# Fitting a nanobody to Nocardia dihydrofolate reductase

This site on Nocardia dihydrofolate reductase posed a mixed chemical problem: aromatic and aliphatic side chains lay beside glutamines, an aspartate and exposed loop backbone. A nanobody had to cover the greasy surface while accommodating its polar neighbors. All structures and binding effects here were computed, and would need confirming by experiment.

Target sequence: MRKVIAAFKISADGKYGGPDGYADWVESWPEDFGSWLTTQIDACVLGAEFYPLYEQYWSQVEAAPDEIHPFSGRMPTAEDVEWSGFAAKTPHYVVSKTLKSVTWPNTRILPDLDAVAAMKREPGKDIYLIGGPSIAGAAIDAGLVDELRLIVYPLIVGDGKPLFSSAARHAMQLHTIEQLPEGRLSMVYGIGQ

Starting nanobody: QVQLQESGGGLVQAGGSLRLSCAASGRTSSIVGMGWFRQAPGKEREFVAAVVWFRGFRYYADSVKGRFTISRDNAKNTVFLQMNSLKPEDTAVYYCAGLERIGFPTDESNYDYWGKGTQVTVSS

Predicted structure:
Amino acid sequence: MRKVIAAFKISADGKYGGPDGYADWVESWPEDFGSWLTTQIDACVLGAEFYPLYEQYWSQVEAAPDEIHPFSGRMPTAEDVEWSGFAAKTPHYVVSKTLKSVTWPNTRILPDLDAVAAMKREPGKDIYLIGGPSIAGAAIDAGLVDELRLIVYPLIVGDGKPLFSSAARHAMQLHTIEQLPEGRLSMVYGIGQ
Amino acid sequence: QVQLQESGGGLVQAGGSLRLSCAASGRTSSIVGMGWFRQAPGKEREFVAAVVWFRGFRYYADSVKGRFTISRDNAKNTVFLQMNSLKPEDTAVYYCAGLERIGFPTDESNYDYWGKGTQVTVSS
Repeated sequence: MRKVIAAFKISADGKYGGPDGYADWVESWPEDFGSWLTTQIDACVLGAEFYPLYEQYWSQVEAAPDEIHPFSGRMPTAEDVEWSGFAAKTPHYVVSKTLKSVTWPNTRILPDLDAVAAMKREPGKDIYLIGGPSIAGAAIDAGLVDELRLIVYPLIVGDGKPLFSSAARHAMQLHTIEQLPEGRLSMVYGIGQ
Repeated sequence: QVQLQESGGGLVQAGGSLRLSCAASGRTSSIVGMGWFRQAPGKEREFVAAVVWFRGFRYYADSVKGRFTISRDNAKNTVFLQMNSLKPEDTAVYYCAGLERIGFPTDESNYDYWGKGTQVTVSS
């Protein structure tokens, strides 16, 4: 079976962002995940609320890798550029009952998480569940997520958004832990059977 | 179509505070960011602050950094501008604007929707 992998960057107190959901402490999302994910996966799954912004963001990086990104206000990193190229060529699957169309030619709409369960039974590499946090929590509760990867930052956010505020209780098995530069930790957990 | 409605303007003494609101209505799912611009009498309209929906990136004009804070309530499609330590130079009509596509939020030509404006007057 293909594994479903979820990956998040969180604060030491378990927040994925500030009160508005934005993680201003994260400079580059792909920095810690790029070569790790791009060698392991051949499909991406994401929620309908996240897809339009995700598609526009990474399309802009691909189109103008040497220019300040209008939404981040900074130059794309080498990891951002690498991810943009990988994402443009990798199949994406948007889970939605209401979205009618998508822009990227490598993208399809799936009706629900049962369709993701069907994907796991097909041959292929592993599947990256991009998020947002809501669909990731629902997928964990449905027993679909096999692996949770966390980058933990040396930061207490306090009044911020918890990663899994409404998920059920799940036991996990620690597979690996690695200390990263600037006081960060990389942790990989197995979930469920 | 999207319609933008500003509120919260008024008269305030120098050093005071005001909070502006901008409520979006209509086809709001097309908006990817919102910003505030202002126009003082006899001057060109200028950028004040913006927030974009992807990862909540925020932008401020240098003249307002540290004094103004932009925030979002995405449940109501509402953006706020908290204006502290107001100066007479902040006197202007403040306009809310909406972005439909990726573009630099500091560039007014990238905005597709505009409110009618709300007057802010800071007396010395």

Numbering runs sequentially along each chain rather than by an antibody scheme.

## Trial 1: P105W

Variant P105W was predicted to bind worse than the starting design, the current lead. In CDR3, Pro105 had only grazed target Pro70. The tryptophan variant could not be placed reliably, so its contacts offered no explanation.

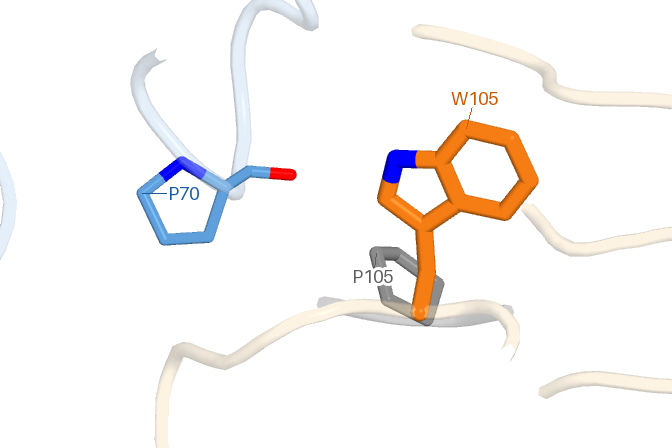
P105W overlaid on the earlier pose near target Pro70, with the old side chain gray, the new one orange and the target blue. In every panel, a dashed line is a polar contact in that particular model; the text follows the consensus of the predictions, so the two can differ.

## Trial 2: F104L

F104L amounted to a predicted downgrade. Phe104 in CDR3 had rested against target Ile68 and Pro70. Leucine gave no dependable binding geometry, suggesting that this loop needed the broad ring.

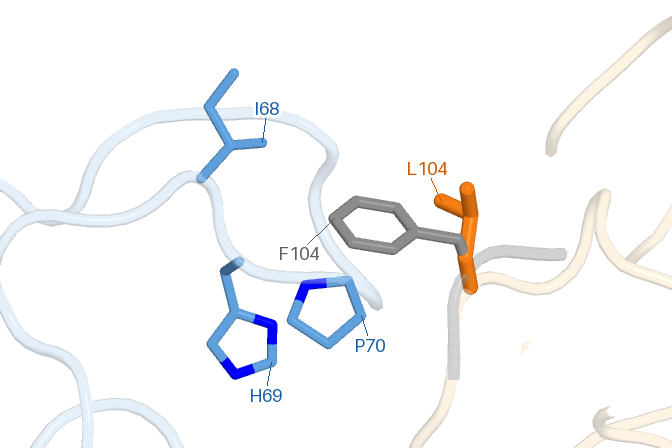
F104L beside target Ile68, His69 and Pro70.

## Trial 3: G56E

The expected effect of G56E was weaker binding. Gly56 in CDR2 had brushed target Tyr22, and the variant's placement was uncertain. A side chain may have crowded this spot or strained a backbone shape suited to glycine.

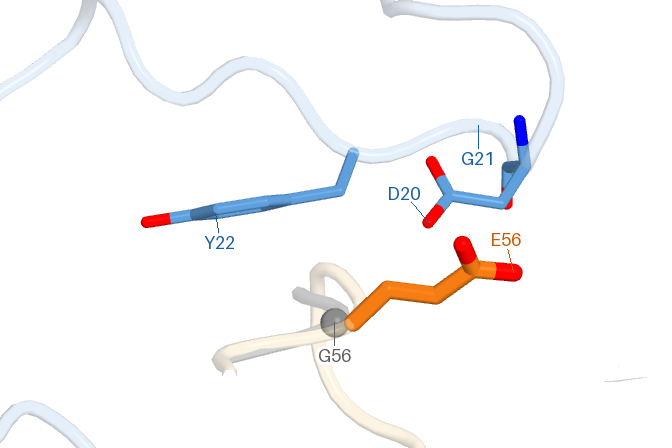
G56E overlaid on the earlier pose near target Asp20, Gly21 and Tyr22.

## Trial 4: R55W

The computed effect of R55W was roughly null, leaving the current lead in place. Arg55 in CDR2 had hydrogen-bonded to the backbone of target Val26, whereas tryptophan merely skimmed target Tyr22. Binder Ile102 gained a backbone hydrogen bond to target Gln60, perhaps offsetting contacts lost by binder Trp53 and Tyr59.

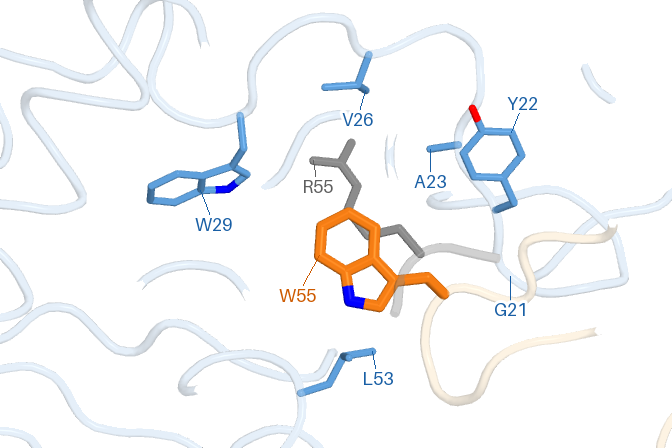
R55W near target Tyr22, Val26 and Trp29.

## Trial 5: G33A

G33A made for a better predicted binder and became the current lead. Neither residue at this CDR1 position touched the target steadily, but binder Glu100 gained a backbone hydrogen bond to target Gln56. Alanine may have acted indirectly by steadying the loops.

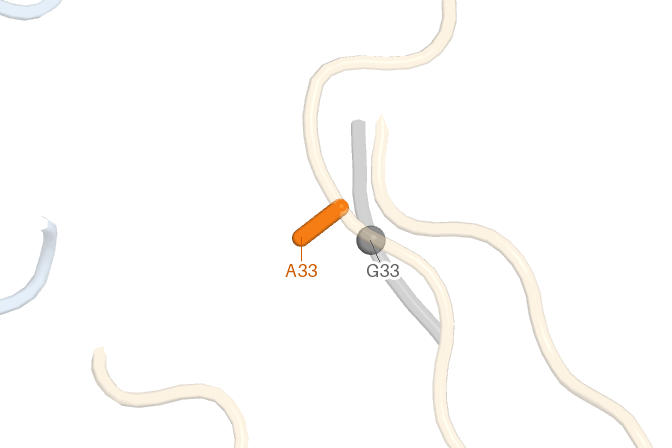
G33A, with no target residue close enough to draw.

## Trial 6: V52K

For V52K, the modelled result was a large loss relative to the current lead. Val52 in CDR2 had sat against target Phe71, and lysine yielded no trustworthy complex. Its long, charged side chain probably fitted poorly into a compact hydrophobic contact.

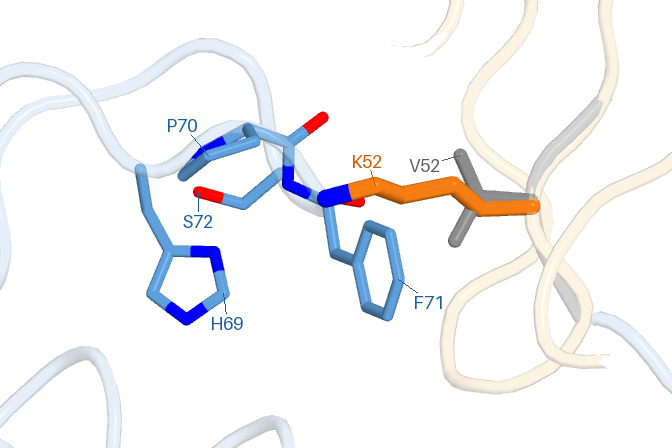
V52K overlaid on the earlier pose near target Pro70, Phe71 and Ser72.

## Trial 7: I102T

Variant I102T was predicted to bind about as well as the current lead and was not kept. In CDR3, threonine preserved isoleucine's packing against target Gln60, Pro70 and Phe71, but exchanged packing against target Gln56 for additional hydrogen bonds. These may only have repaid the cost of taking a hydroxyl out of water.

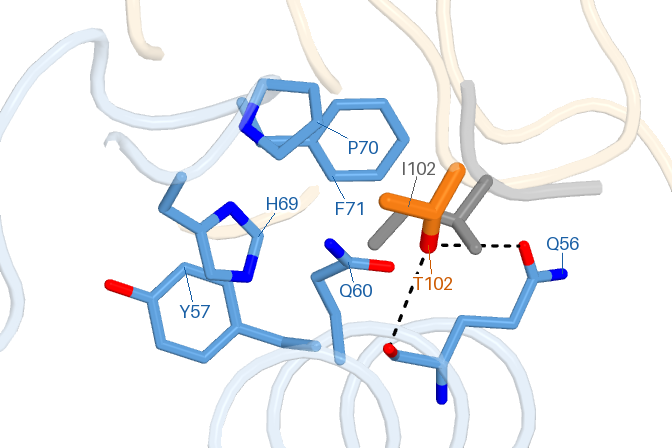
I102T among target Gln56, Gln60, Pro70 and Phe71.

## Trial 8: R55L

R55L was a predicted upgrade and was carried forward with G33A. Arginine had hydrogen-bonded to the backbone of target Val26 and Glu27, but lay near the like charge of target Arg74. Leucine lightly touched target Tyr22 and Ala23. Binder Phe57 and Phe104 gained packing against target Tyr57 and His69, respectively, although some contacts with target Gln56 disappeared. Charge relief may have helped, but tryptophan had also removed the charge without benefit, so size probably mattered too.

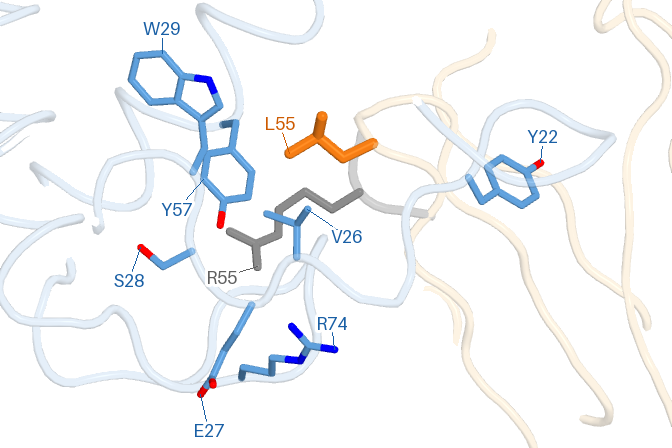
R55L near target Tyr22, Val26, Glu27 and Arg74.

## Trial 9: E100D

The expected effect of E100D was stronger binding, and it joined the current lead. Neither acid at this CDR3 position held a steady target contact, and binder Trp53 lost its packing against target Leu53. The contacts did not explain the gain.

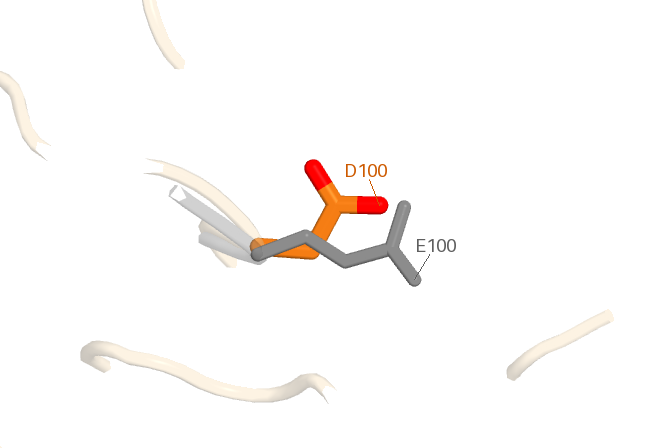
E100D, with no target residue close enough to draw.

## Trial 10: W53Q

The computed effect of W53Q was strongly unfavorable. Both side chains at this CDR2 position only grazed target Leu53, but neighboring binder Phe54 lost target Tyr54, Tyr57 and Phe71 and met target Glu49 instead. Tryptophan may therefore have served to position its neighbor.

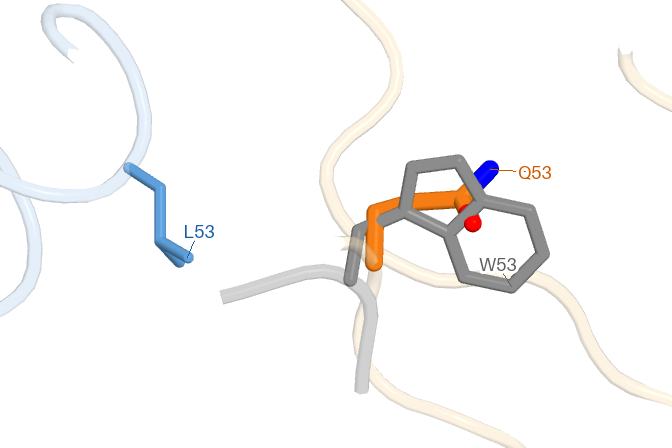
W53Q beside target Leu53.

## Trial 11: P105L

P105L made for a worse predicted binder. Where proline had brushed target Pro70, leucine pressed against target Phe71, but binder Phe54 lost that ring along with target Tyr54 and Tyr57. Taken with P105W, this suggested that proline's compactness or rigidity supported the binding arrangement.

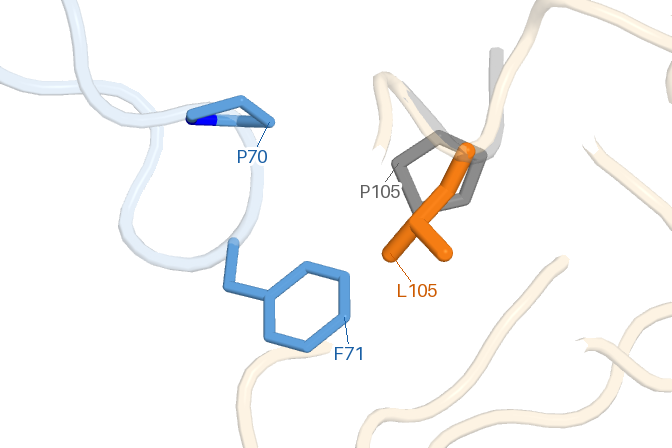
P105L beside target Pro70 and Phe71.

## Trial 12: G56I

For G56I, the modelled result was a large loss. Isoleucine extended glycine's faint contact into packing against target Asp20, Gly21 and Tyr22, while binder Phe54 lost target Leu53, Tyr54 and Tyr57. As with glutamate, added bulk seemed incompatible with the loop's fit.

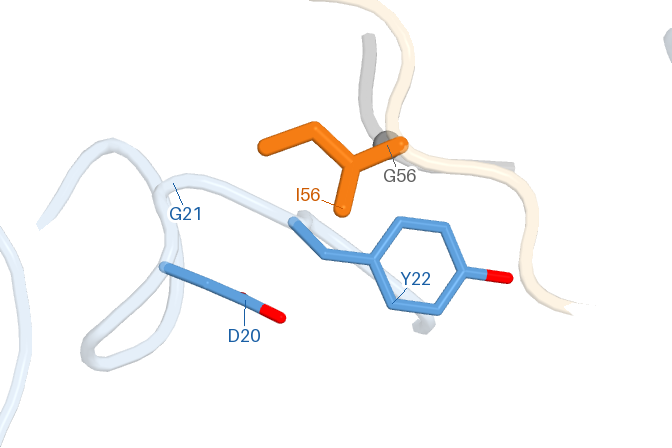
G56I beside target Asp20, Gly21 and Tyr22.

## Trial 13: R58W

Variant R58W behaved as a severely compromised binder in the prediction. Arg58 in CDR2 had formed a salt bridge with target Asp20 and leaned on target Tyr22. Tryptophan retained the tyrosine contact and reached target Asp24, but forfeited the charge pair, the likely cause of the decline.

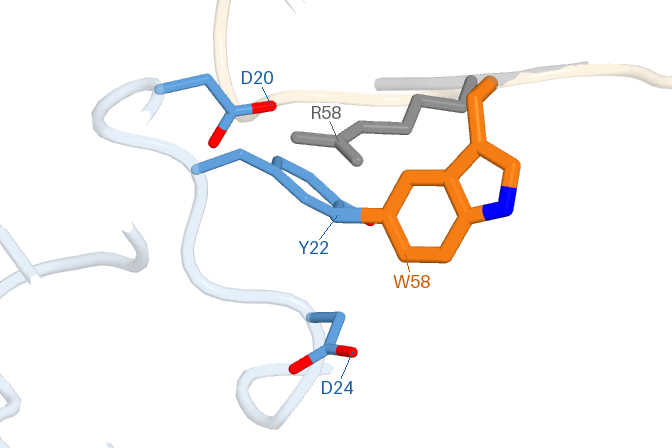
R58W near target Asp20, Tyr22 and Asp24.

## Trial 14: R58K

R58K was essentially neutral for predicted binding, so arginine stayed. Lysine preserved both the salt bridge to target Asp20 and the packing against target Tyr22. Set beside R58W, this pointed to positive charge on a long side chain as the important feature.

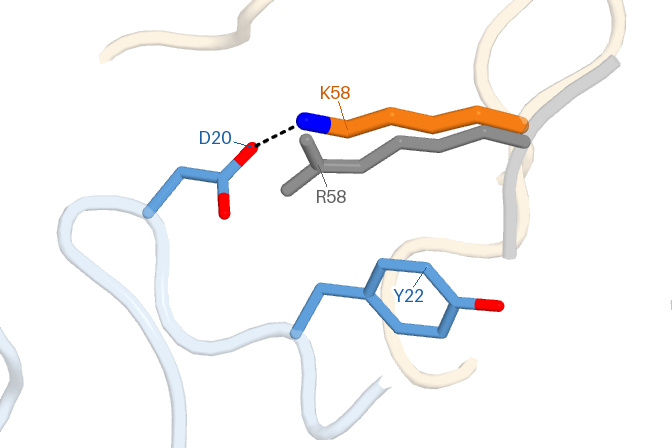
R58K beside target Asp20 and Tyr22.

## Trial 15: F54L

The expected effect of F54L was far weaker binding. Phe54 in CDR2 had nestled among target Phe50, Leu53, Tyr54, Tyr57 and Phe71. Leucine reached only Phe50 and Leu53 of that cluster, apparently lacking the size and flat face to engage the remaining rings.

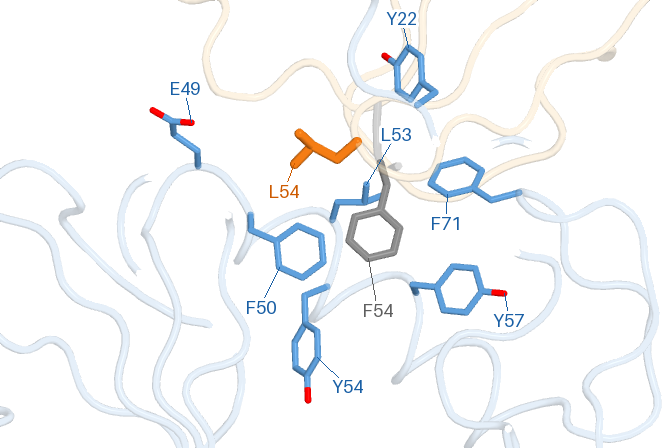
F54L among target Phe50, Leu53, Tyr54, Tyr57 and Phe71.

## Trial 16: V52Y

The computed effect of V52Y was strongly unfavorable. Valine's contact with target Phe71 gave way to a complex with no reliable geometry. Since lysine had also fared badly, limited space was a plausible shared cause.

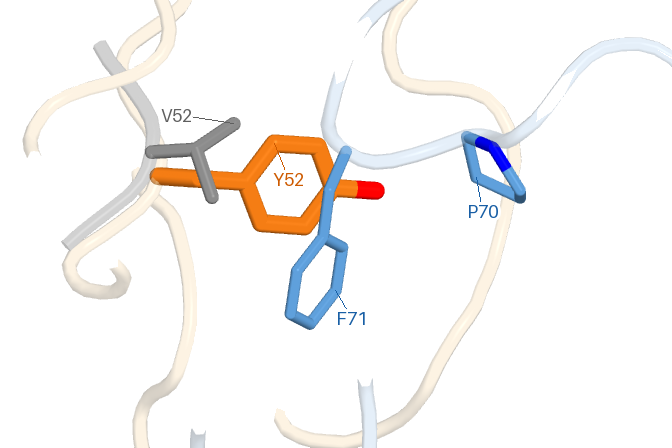
V52Y near target Pro70 and Phe71.

## The resulting design: G33A+R55L+E100D

The best design, G33A+R55L+E100D, was predicted to bind far better than the start, with moderate confidence in its modelled interface.

Final sequence: QVQLQESGGGLVQAGGSLRLSCAASGRTSSIVAMGWFRQAPGKEREFVAAVVWFLGFRYYADSVKGRFTISRDNAKNTVFLQMNSLKPEDTAVYYCAGLDRIGFPTDESNYDYWGKGTQVTVSS

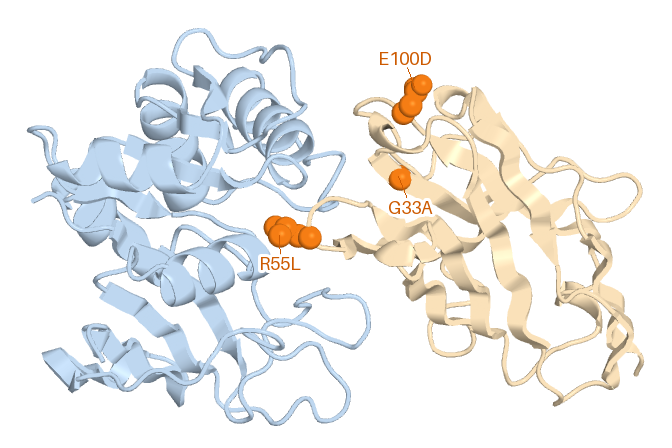
The whole complex, with the target pale blue, the binder pale orange and the G33A+R55L+E100D side chains as orange spheres.

## What this target wants from a binder

The predictions favored a hydrophobic center, with binder Phe54 seated in the target's aromatic cluster and binder Val32, Val52 and Phe57 gathered around target Phe71. In CDR3, they favored aromatic Phe104 against target Ile68, His69 and Pro70, and accepted isoleucine or threonine at position 102. Polar anchoring came from arginine or lysine at binder position 58, paired with target Asp20, and from binder Tyr59 hydrogen-bonding to the backbone of target Pro70 and Gly73.

The predicted gains came from binder residues with little direct contact: Ala33, Leu55 and Asp100. Other lightly engaged binder residues, Trp53, Gly56 and Pro105, were better retained than replaced in the ways tried. The predictions disfavored enlarging binder Val52, shrinking Phe54 or Phe104 to leucine, removing the charge at position 58, and adding contacts at the expense of Phe54's aromatic packing.